Q: What surface of the target does this binder cover?

A: The target is an X8 domain-containing protein from asterids. The binder, an 85-residue helical minibinder, covers a hydrophobic helix near its N-terminus and a neighbouring patch made largely of strands and loops. Every structure and effect here is predicted, and none rests on a binding measurement.

Q: Here is the target: MATVTPPRFLTSLFIFFFIISGGILRHAKGQAPGQAAWCVAKPSTSDKELQNNINYACTYVDCKIIRPGGACYEPQKLVNKASVVMNLYYQANGRHYWNCDFRASAIIAVTDPSYGDCKYEFKK

And here is the starting binder: DNEEEFMRLFMEIQREMDKYTVMVARGDSESELEAQAEKIKNLFLRMANSISKEKFKAMLRSLAEKYKNDKEAYDAIQELLKLLN

The predicted pose of the binder on its target:
Amino acid sequence: MATVTPPRFLTSLFIFFFIISGGILRHAKGQAPGQAAWCVAKPSTSDKELQNNINYACTYVDCKIIRPGGACYEPQKLVNKASVVMNLYYQANGRHYWNCDFRASAIIAVTDPSYGDCKYEFKK
Amino acid sequence: DNEEEFMRLFMEIQREMDKYTVMVARGDSESELEAQAEKIKNLFLRMANSISKEKFKAMLRSLAEKYKNDKEAYDAIQELLKLLN
Repeated sequence: MATVTPPRFLTSLFIFFFIISGGILRHAKGQAPGQAAWCVAKPSTSDKELQNNINYACTYVDCKIIRPGGACYEPQKLVNKASVVMNLYYQANGRHYWNCDFRASAIIAVTDPSYGDCKYEFKK
Repeated sequence: DNEEEFMRLFMEIQREMDKYTVMVARGDSESELEAQAEKIKNLFLRMANSISKEKFKAMLRSLAEKYKNDKEAYDAIQELLKLLN
């Protein structure tokens, strides 16, 4: 179905900002001291992988927030459910970059992904 | 030339680009993603105009020469130059 592909302009802009920073943006994503960072799923991650990531993360963290009655249960989009609990795992384990890998299915964001009543965890 | 406005837009563009990444990751709709991409494009055009479009294009051409042996980087800079024409 629809794959999320950025327009060529936007892809070029990501590359441009990467090169003018000397690659620092890649290293600074969630790595800078005091920089807020969240772990979220890549848009290309398959539903099977998303479910596997949920199952894995939920053996280590409390996933009530994505279950019925939880603040992140709606809108019942699998990518959001996975991102919420992958982030819970990442935050619980000290926000190390290797805890946001999930077999190369995750990326680190520096913008708070929270929406409505669904608050993505951030541990200062 | 308004270098203060350029720097403000430069920072705003980075924030809006990170937001785009988050919107994708949480499953926002294609129409919402398109609107965000258009917003970022308009900010880029404003940034280029804030210090003179020709001055900004000259900077991009200099950067393209620096990266002439890196196809991905070179092509990205050329794409931005095309947008400014």

What does p.Thr21Ile do in binder helix 1?

A: Predicted affinity increases, and this mutant becomes the parent sequence. Threonine touches target Ile107; isoleucine keeps that contact and adds target Phe14. The larger nonpolar side chain probably bridges the target's helix and strand better.

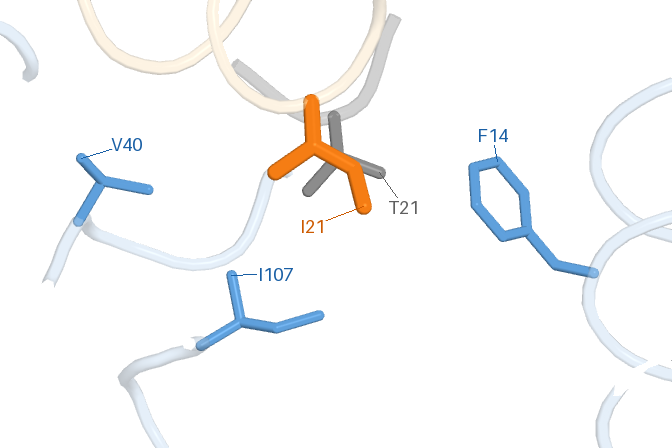
Position 21 in p.Thr21Ile, with the old side chain gray, the new one orange, and target Phe14, Val40 and Ile107 blue. Dashes in these pictures mark polar contacts in a single prediction; some don't hold up in repeat predictions, and the text doesn't count them.

Q: And p.Gln14Lys, in the same helix?

A: Computed binding is about the same, so the parent sequence stays. Both side chains lie against target Phe17, plausibly through their methylene groups.

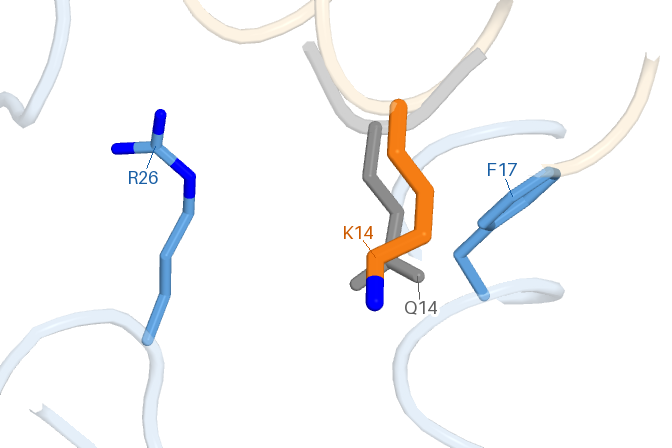
The p.Gln14Lys substitution beside target Phe17 and Arg26.

Q: What about p.Arg26Glu, at the end of helix 1?

A: It is predicted to bind far worse. Binder Arg26 hydrogen-bonds to the backbone of target Pro113. Glutamate cannot donate such a bond, which may explain the loss, though the mutant has no reliable modelled placement.

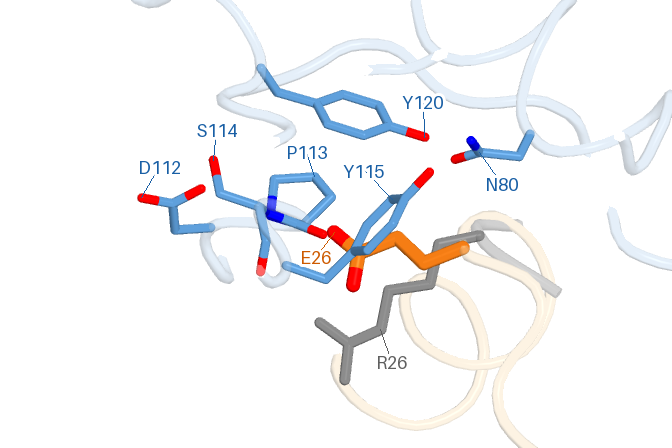
The p.Arg26Glu mutant overlaid on the parent's pose, near target Asp112, Pro113 and Tyr115.

Q: How does p.Phe10Tyr fare, earlier in that helix?

A: Predicted affinity hardly moves, and Phe10 stays. Either ring rests on target Phe17 and Ile20. Elsewhere, binder Asp18 trades packing on target Val110 for His27, and binder Gly27 loses its hydrogen bond to target Lys77.

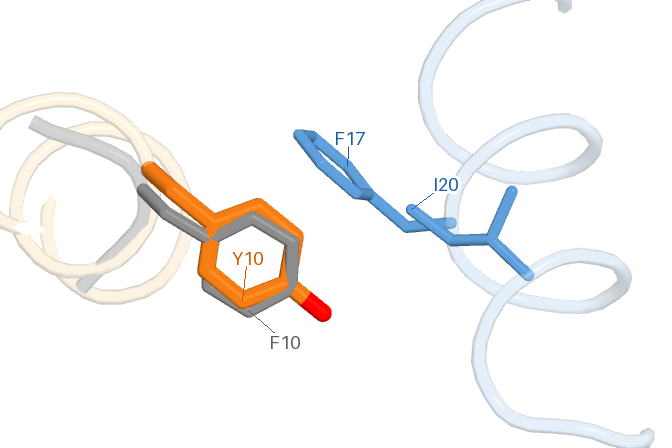
The p.Phe10Tyr substitution with target Phe17 and Ile20.

Q: What happens with p.Asp18Ile/p.Val24Phe, both in helix 1?

A: Computed binding goes down sharply, with no dependable bound arrangement. Binder Asp18 hydrogen-bonds to target Val110 and Thr111, while binder Val24 touches target Val4 and Pro43. Lost hydrogen bonds, crowding by the ring, or both could be responsible.

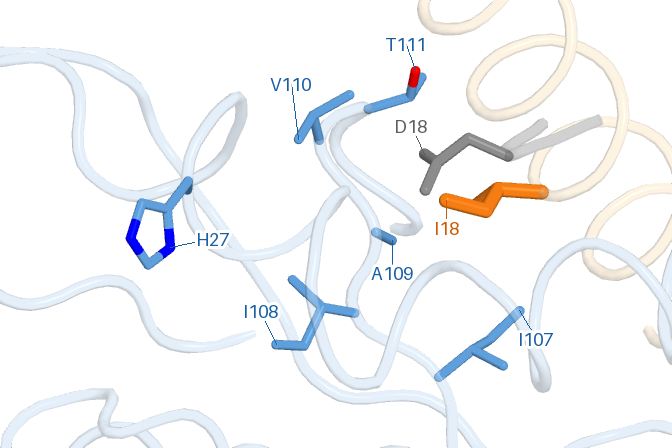
The p.Asp18Ile substitution near target Ala109, Val110 and Thr111.

Q: And p.Ala37Trp, in helix 2?

A: It is expected to bind about equally well and is not kept. Alanine touches target Pro7 and Phe9; tryptophan spreads over Val4 through Pro7 and Leu10. Binder Asp18 loses its bonds to the target backbone, possibly offsetting the wider coverage.

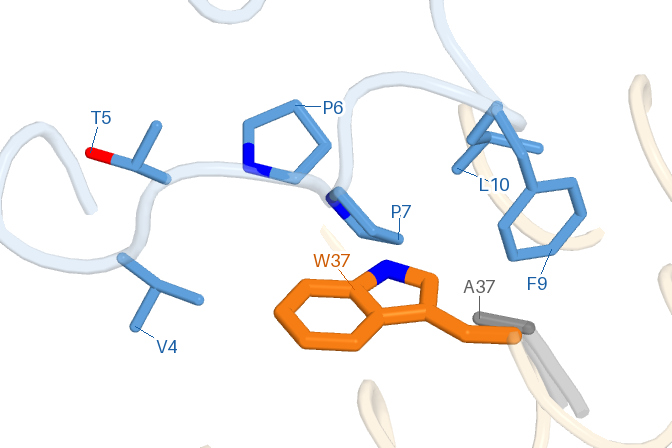
The p.Ala37Trp substitution among target Val4, Pro7, Phe9 and Leu10.

Q: What of p.Lys41Phe, one turn along?

A: Predicted affinity is essentially unchanged, so Lys41 remains. The ring keeps the contact with target Phe9 and adds Thr5, while binder Asp18 again lets go of the target backbone.

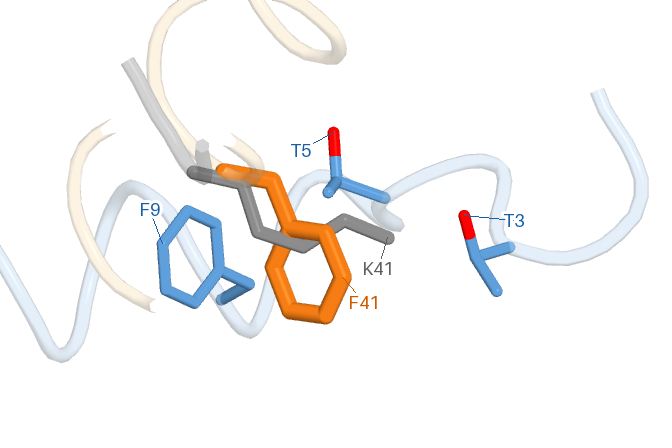
The p.Lys41Phe substitution beside target Thr3, Thr5 and Phe9.

Q: How about p.Phe10Leu/p.Met59Lys?

A: Computed binding stays about level, and neither is carried forward. Leucine keeps target Phe17 but no longer reaches Ile20. Binder position 59, in helix 3, makes no lasting target contact with either side chain.

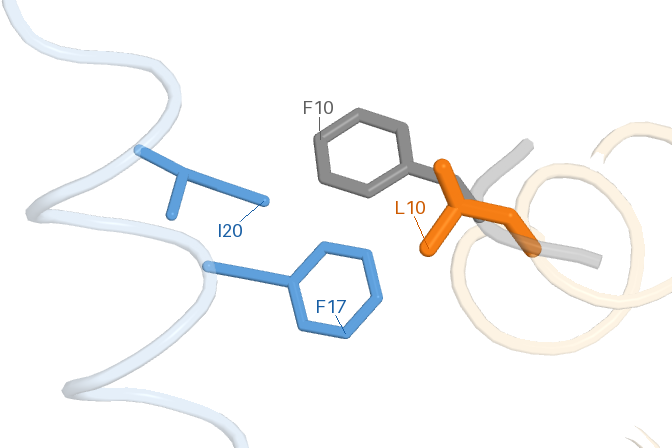
The p.Phe10Leu substitution with target Phe17 and Ile20.

Q: What does p.Ala25Lys/p.Leu63Val do?

A: This is expected to be a far weaker binder, and its placement is uncertain. Binder Ala25 sits against target Val40, its backbone bonded to Asn80 and Ser83; binder Leu63, in helix 3, covers target Phe16 and Ile19. Lysine may be too long or valine too short, but the pair cannot separate these causes.

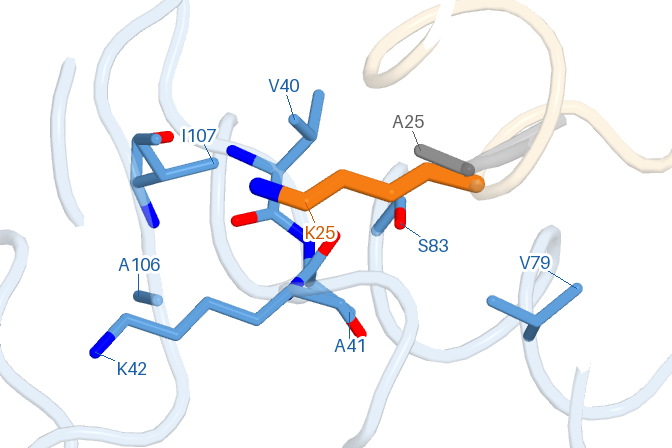
The p.Ala25Lys substitution overlaid on the parent's pose, near target Val40, Val79 and Ser83.

Q: And p.Gln14Lys/p.Ile21Thr?

A: Predicted affinity decreases. Lys14 still touches target Phe17, but Thr21 meets target Pro43 in place of Phe14 and Ile107, and binder Arg26 loses its bond to target Pro113. Since p.Gln14Lys alone is neutral, removing the isoleucine is the likely cause.

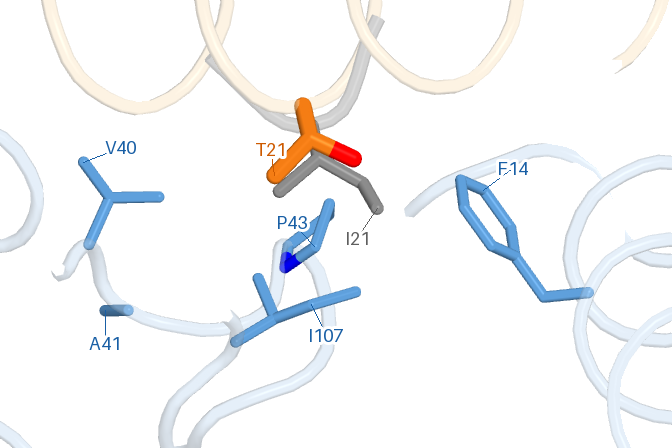
The p.Ile21Thr substitution among target Phe14, Pro43 and Ile107.

Q: What comes of p.Arg26Phe/p.Ile40Trp?

A: It is predicted to bind much worse, without a trustworthy complex. Phenylalanine cannot make arginine's hydrogen bond to target Pro113, and tryptophan may crowd the place where Ile40, in binder helix 2, meets target Leu10. Either could contribute.

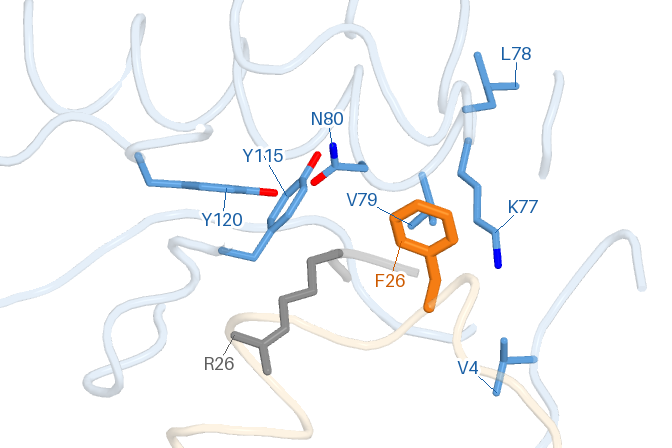
The p.Arg26Phe substitution overlaid on the parent's pose, near target Asn80, Tyr115 and Tyr120.

Q: What about p.Ala76Gly, in helix 4?

A: Computed binding changes little, and Ala76 stays. Its methyl touches target Ser12 and Ile15, whereas glycine only grazes Ser12. Binder Phe56 and Met59 pick up target Phe16, perhaps compensating.

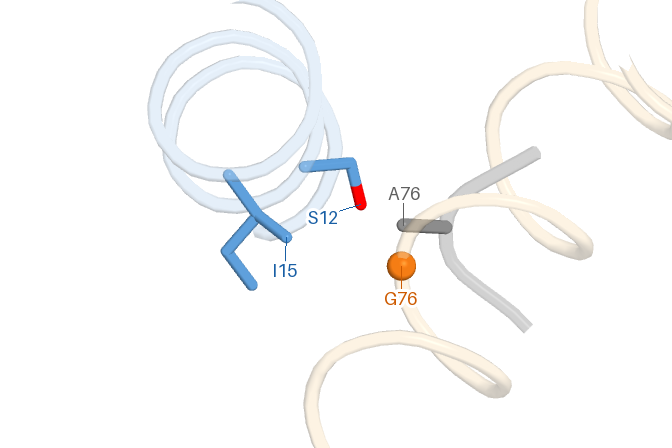
The p.Ala76Gly substitution beside target Ser12 and Ile15.

Q: And p.Ser62Ala, in helix 3?

A: Predicted affinity is about the same, and the parent sequence stands. Neither side chain holds a contact with the target, which fits the result.

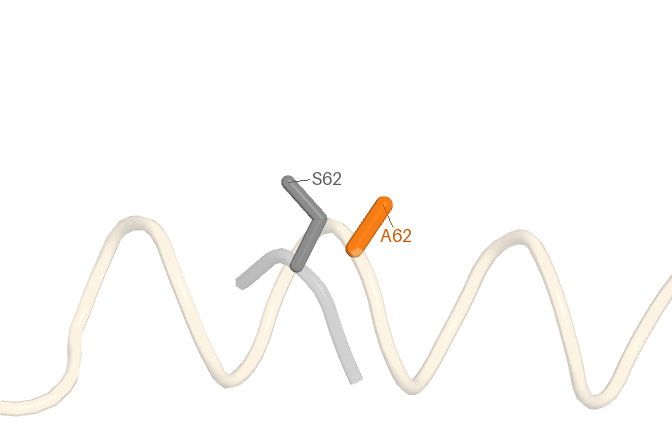
The p.Ser62Ala substitution, with no target residue near enough to draw.

Q: How does p.Ala37Tyr fare?

A: It is expected to be a comparable binder and is not kept. Tyrosine adds target Leu10 to Pro7 and Phe9, but binder Met17 and Tyr20 lose target Phe17 and Pro6, respectively. As with tryptophan, a ring seems to fit here without net benefit.

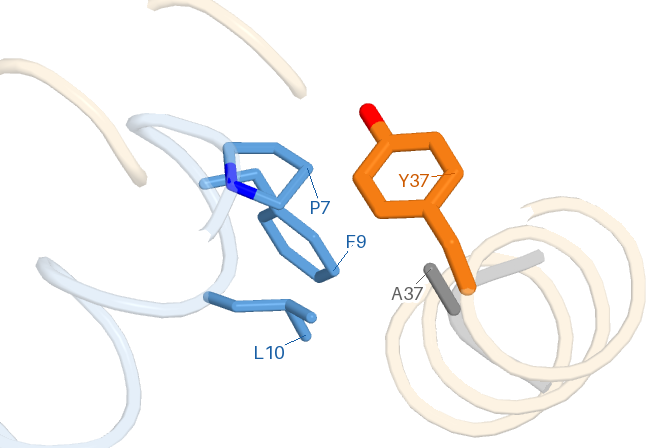
The p.Ala37Tyr substitution among target Pro7, Phe9 and Leu10.

Q: What happens with p.Leu33Val/p.Tyr67Arg, in helices 2 and 3?

A: Computed binding goes up, and both substitutions join Ile21 in the parent sequence. Valine only brushes target Val4, which leucine rests against, while arginine keeps tyrosine's contact with target Ile19. Binder Tyr20 gains target Phe14, and binder Ile21 gains target Pro43. The substituted residues' own contacts do not explain the gain, and neither can be credited alone.

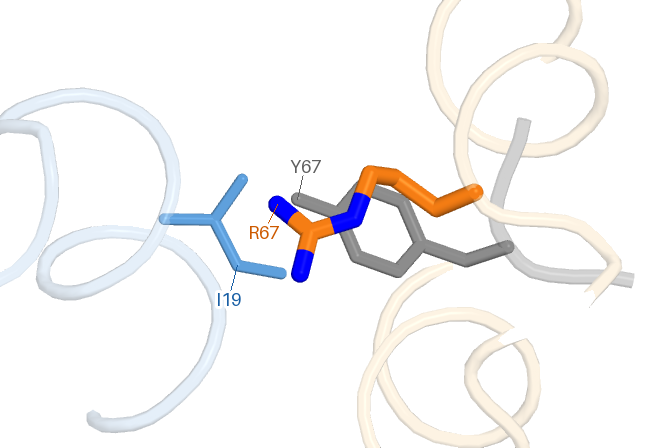
The p.Tyr67Arg substitution beside target Ile19.

Q: And p.Glu79Arg/p.Leu80Phe, in helix 4?

A: Predicted affinity decreases greatly. Binder Glu79 forms a salt bridge with target Arg8; arginine puts a like charge there, though it hydrogen-bonds to target Ser12. Phe80 keeps target Ser12, Leu13 and Phe16 and adds Phe9. Repulsion is a plausible cause, but the bulkier ring may share the blame.

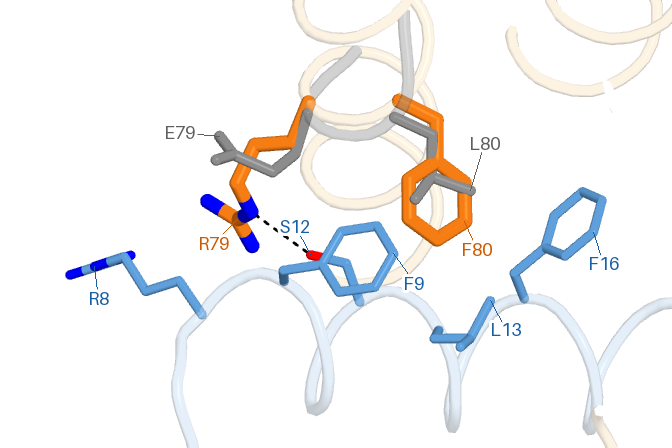
The p.Glu79Arg/p.Leu80Phe pair with target Arg8, Phe9, Ser12, Leu13 and Phe16.

Q: What does p.Val22Met/p.Glu72Leu do?

A: It is expected to be a much weaker binder, with no credible docked position. Binder Val22 lies on target Thr111 and Pro113, and binder Glu72 on target Ile15. Methionine might overfill the loop site, but the contacts leave the cause open.

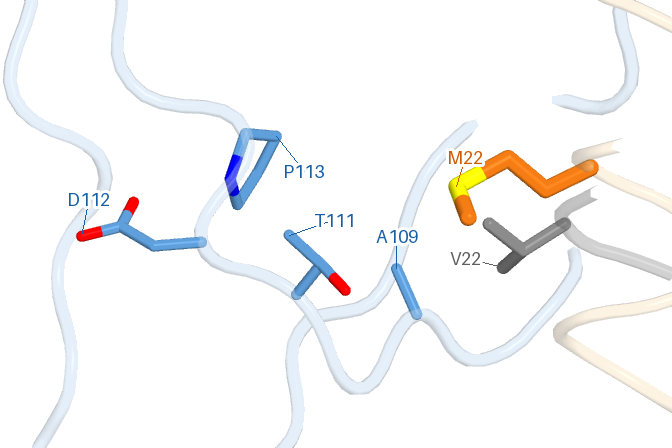
The p.Val22Met substitution near target Thr111, Asp112 and Pro113.

Q: How about p.Ala25Trp?

A: Computed binding goes down steeply, and the mutant cannot be placed reliably. Alanine nestles against target Val40 with its backbone bonded to target Ser83. A large side chain probably blocks this close approach, which also fits the earlier mutant carrying lysine here.

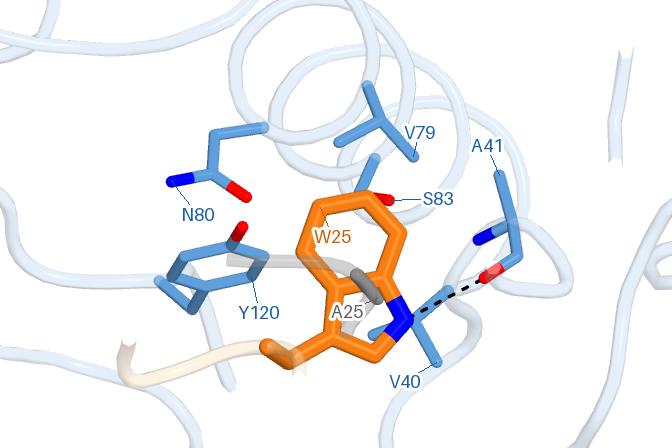
The p.Ala25Trp substitution among target Val40, Asn80 and Ser83.

Q: And p.Asp18Arg/p.Glu30Asn?

A: It is predicted to bind worse. In this parent sequence, binder Asp18 forms a salt bridge with target Arg26 as well as its bonds to target Val110 and Thr111; arginine holds none of these. Asn30, in binder helix 2, gains a contact with target Val4. The lost polar network is the likelier cause, though it is not isolated.

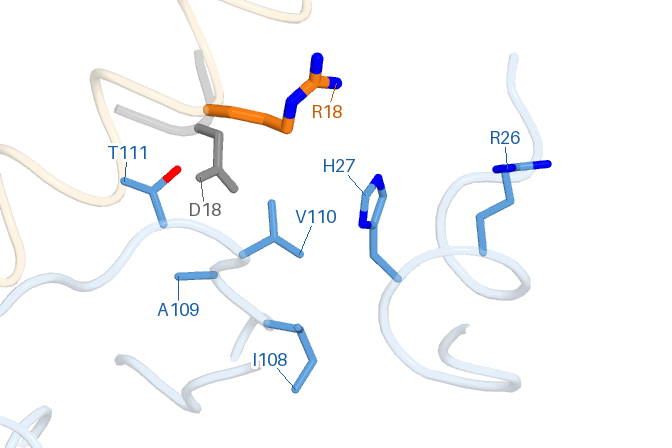
The p.Asp18Arg substitution near target Arg26, Val110 and Thr111.

Q: Which design comes out best overall?

A: The p.Thr21Ile/p.Leu33Val/p.Tyr67Arg mutant, which has a confidently modelled interface and is predicted to bind far better than the start.

Its sequence is: DNEEEFMRLFMEIQREMDKYIVMVARGDSESEVEAQAEKIKNLFLRMANSISKEKFKAMLRSLAEKRKNDKEAYDAIQELLKLLN

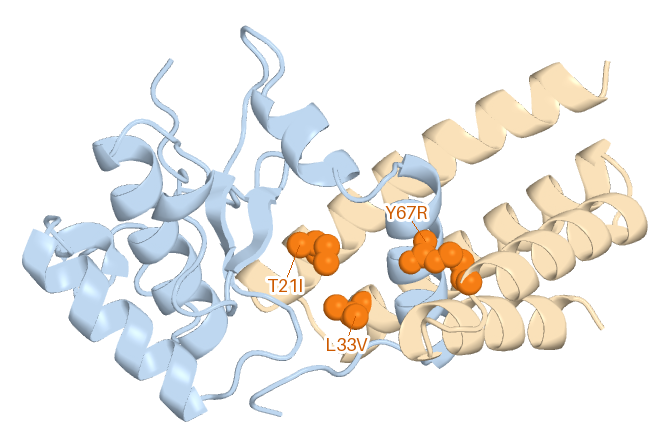
The whole final complex, with the target pale blue, the binder pale orange and the substituted side chains as orange spheres.

Q: What does this target want from a binder?

A: The predictions favor a nonpolar groove around the target's hydrophobic helix, lined by binder Met17, Tyr20, Ile40, Leu63 and Leu80, with isoleucine rather than threonine at 21 linking target Phe14 and Ile107. Val33 and Arg67 are favored as a pair. The predictions also favor a small Ala25 and a hydrogen-bond donor like Arg26 at the end of binder helix 1. Paired substitutions suggest keeping acids at binder positions 18 and 79, opposite target arginines.

They argue against bulk at 25, an acid at 26 and, less certainly, positive charge at 18 or 79. Aromatic rings at 37 or 41 touch more of the target without raising predicted affinity, so extra contact alone is a poor guide.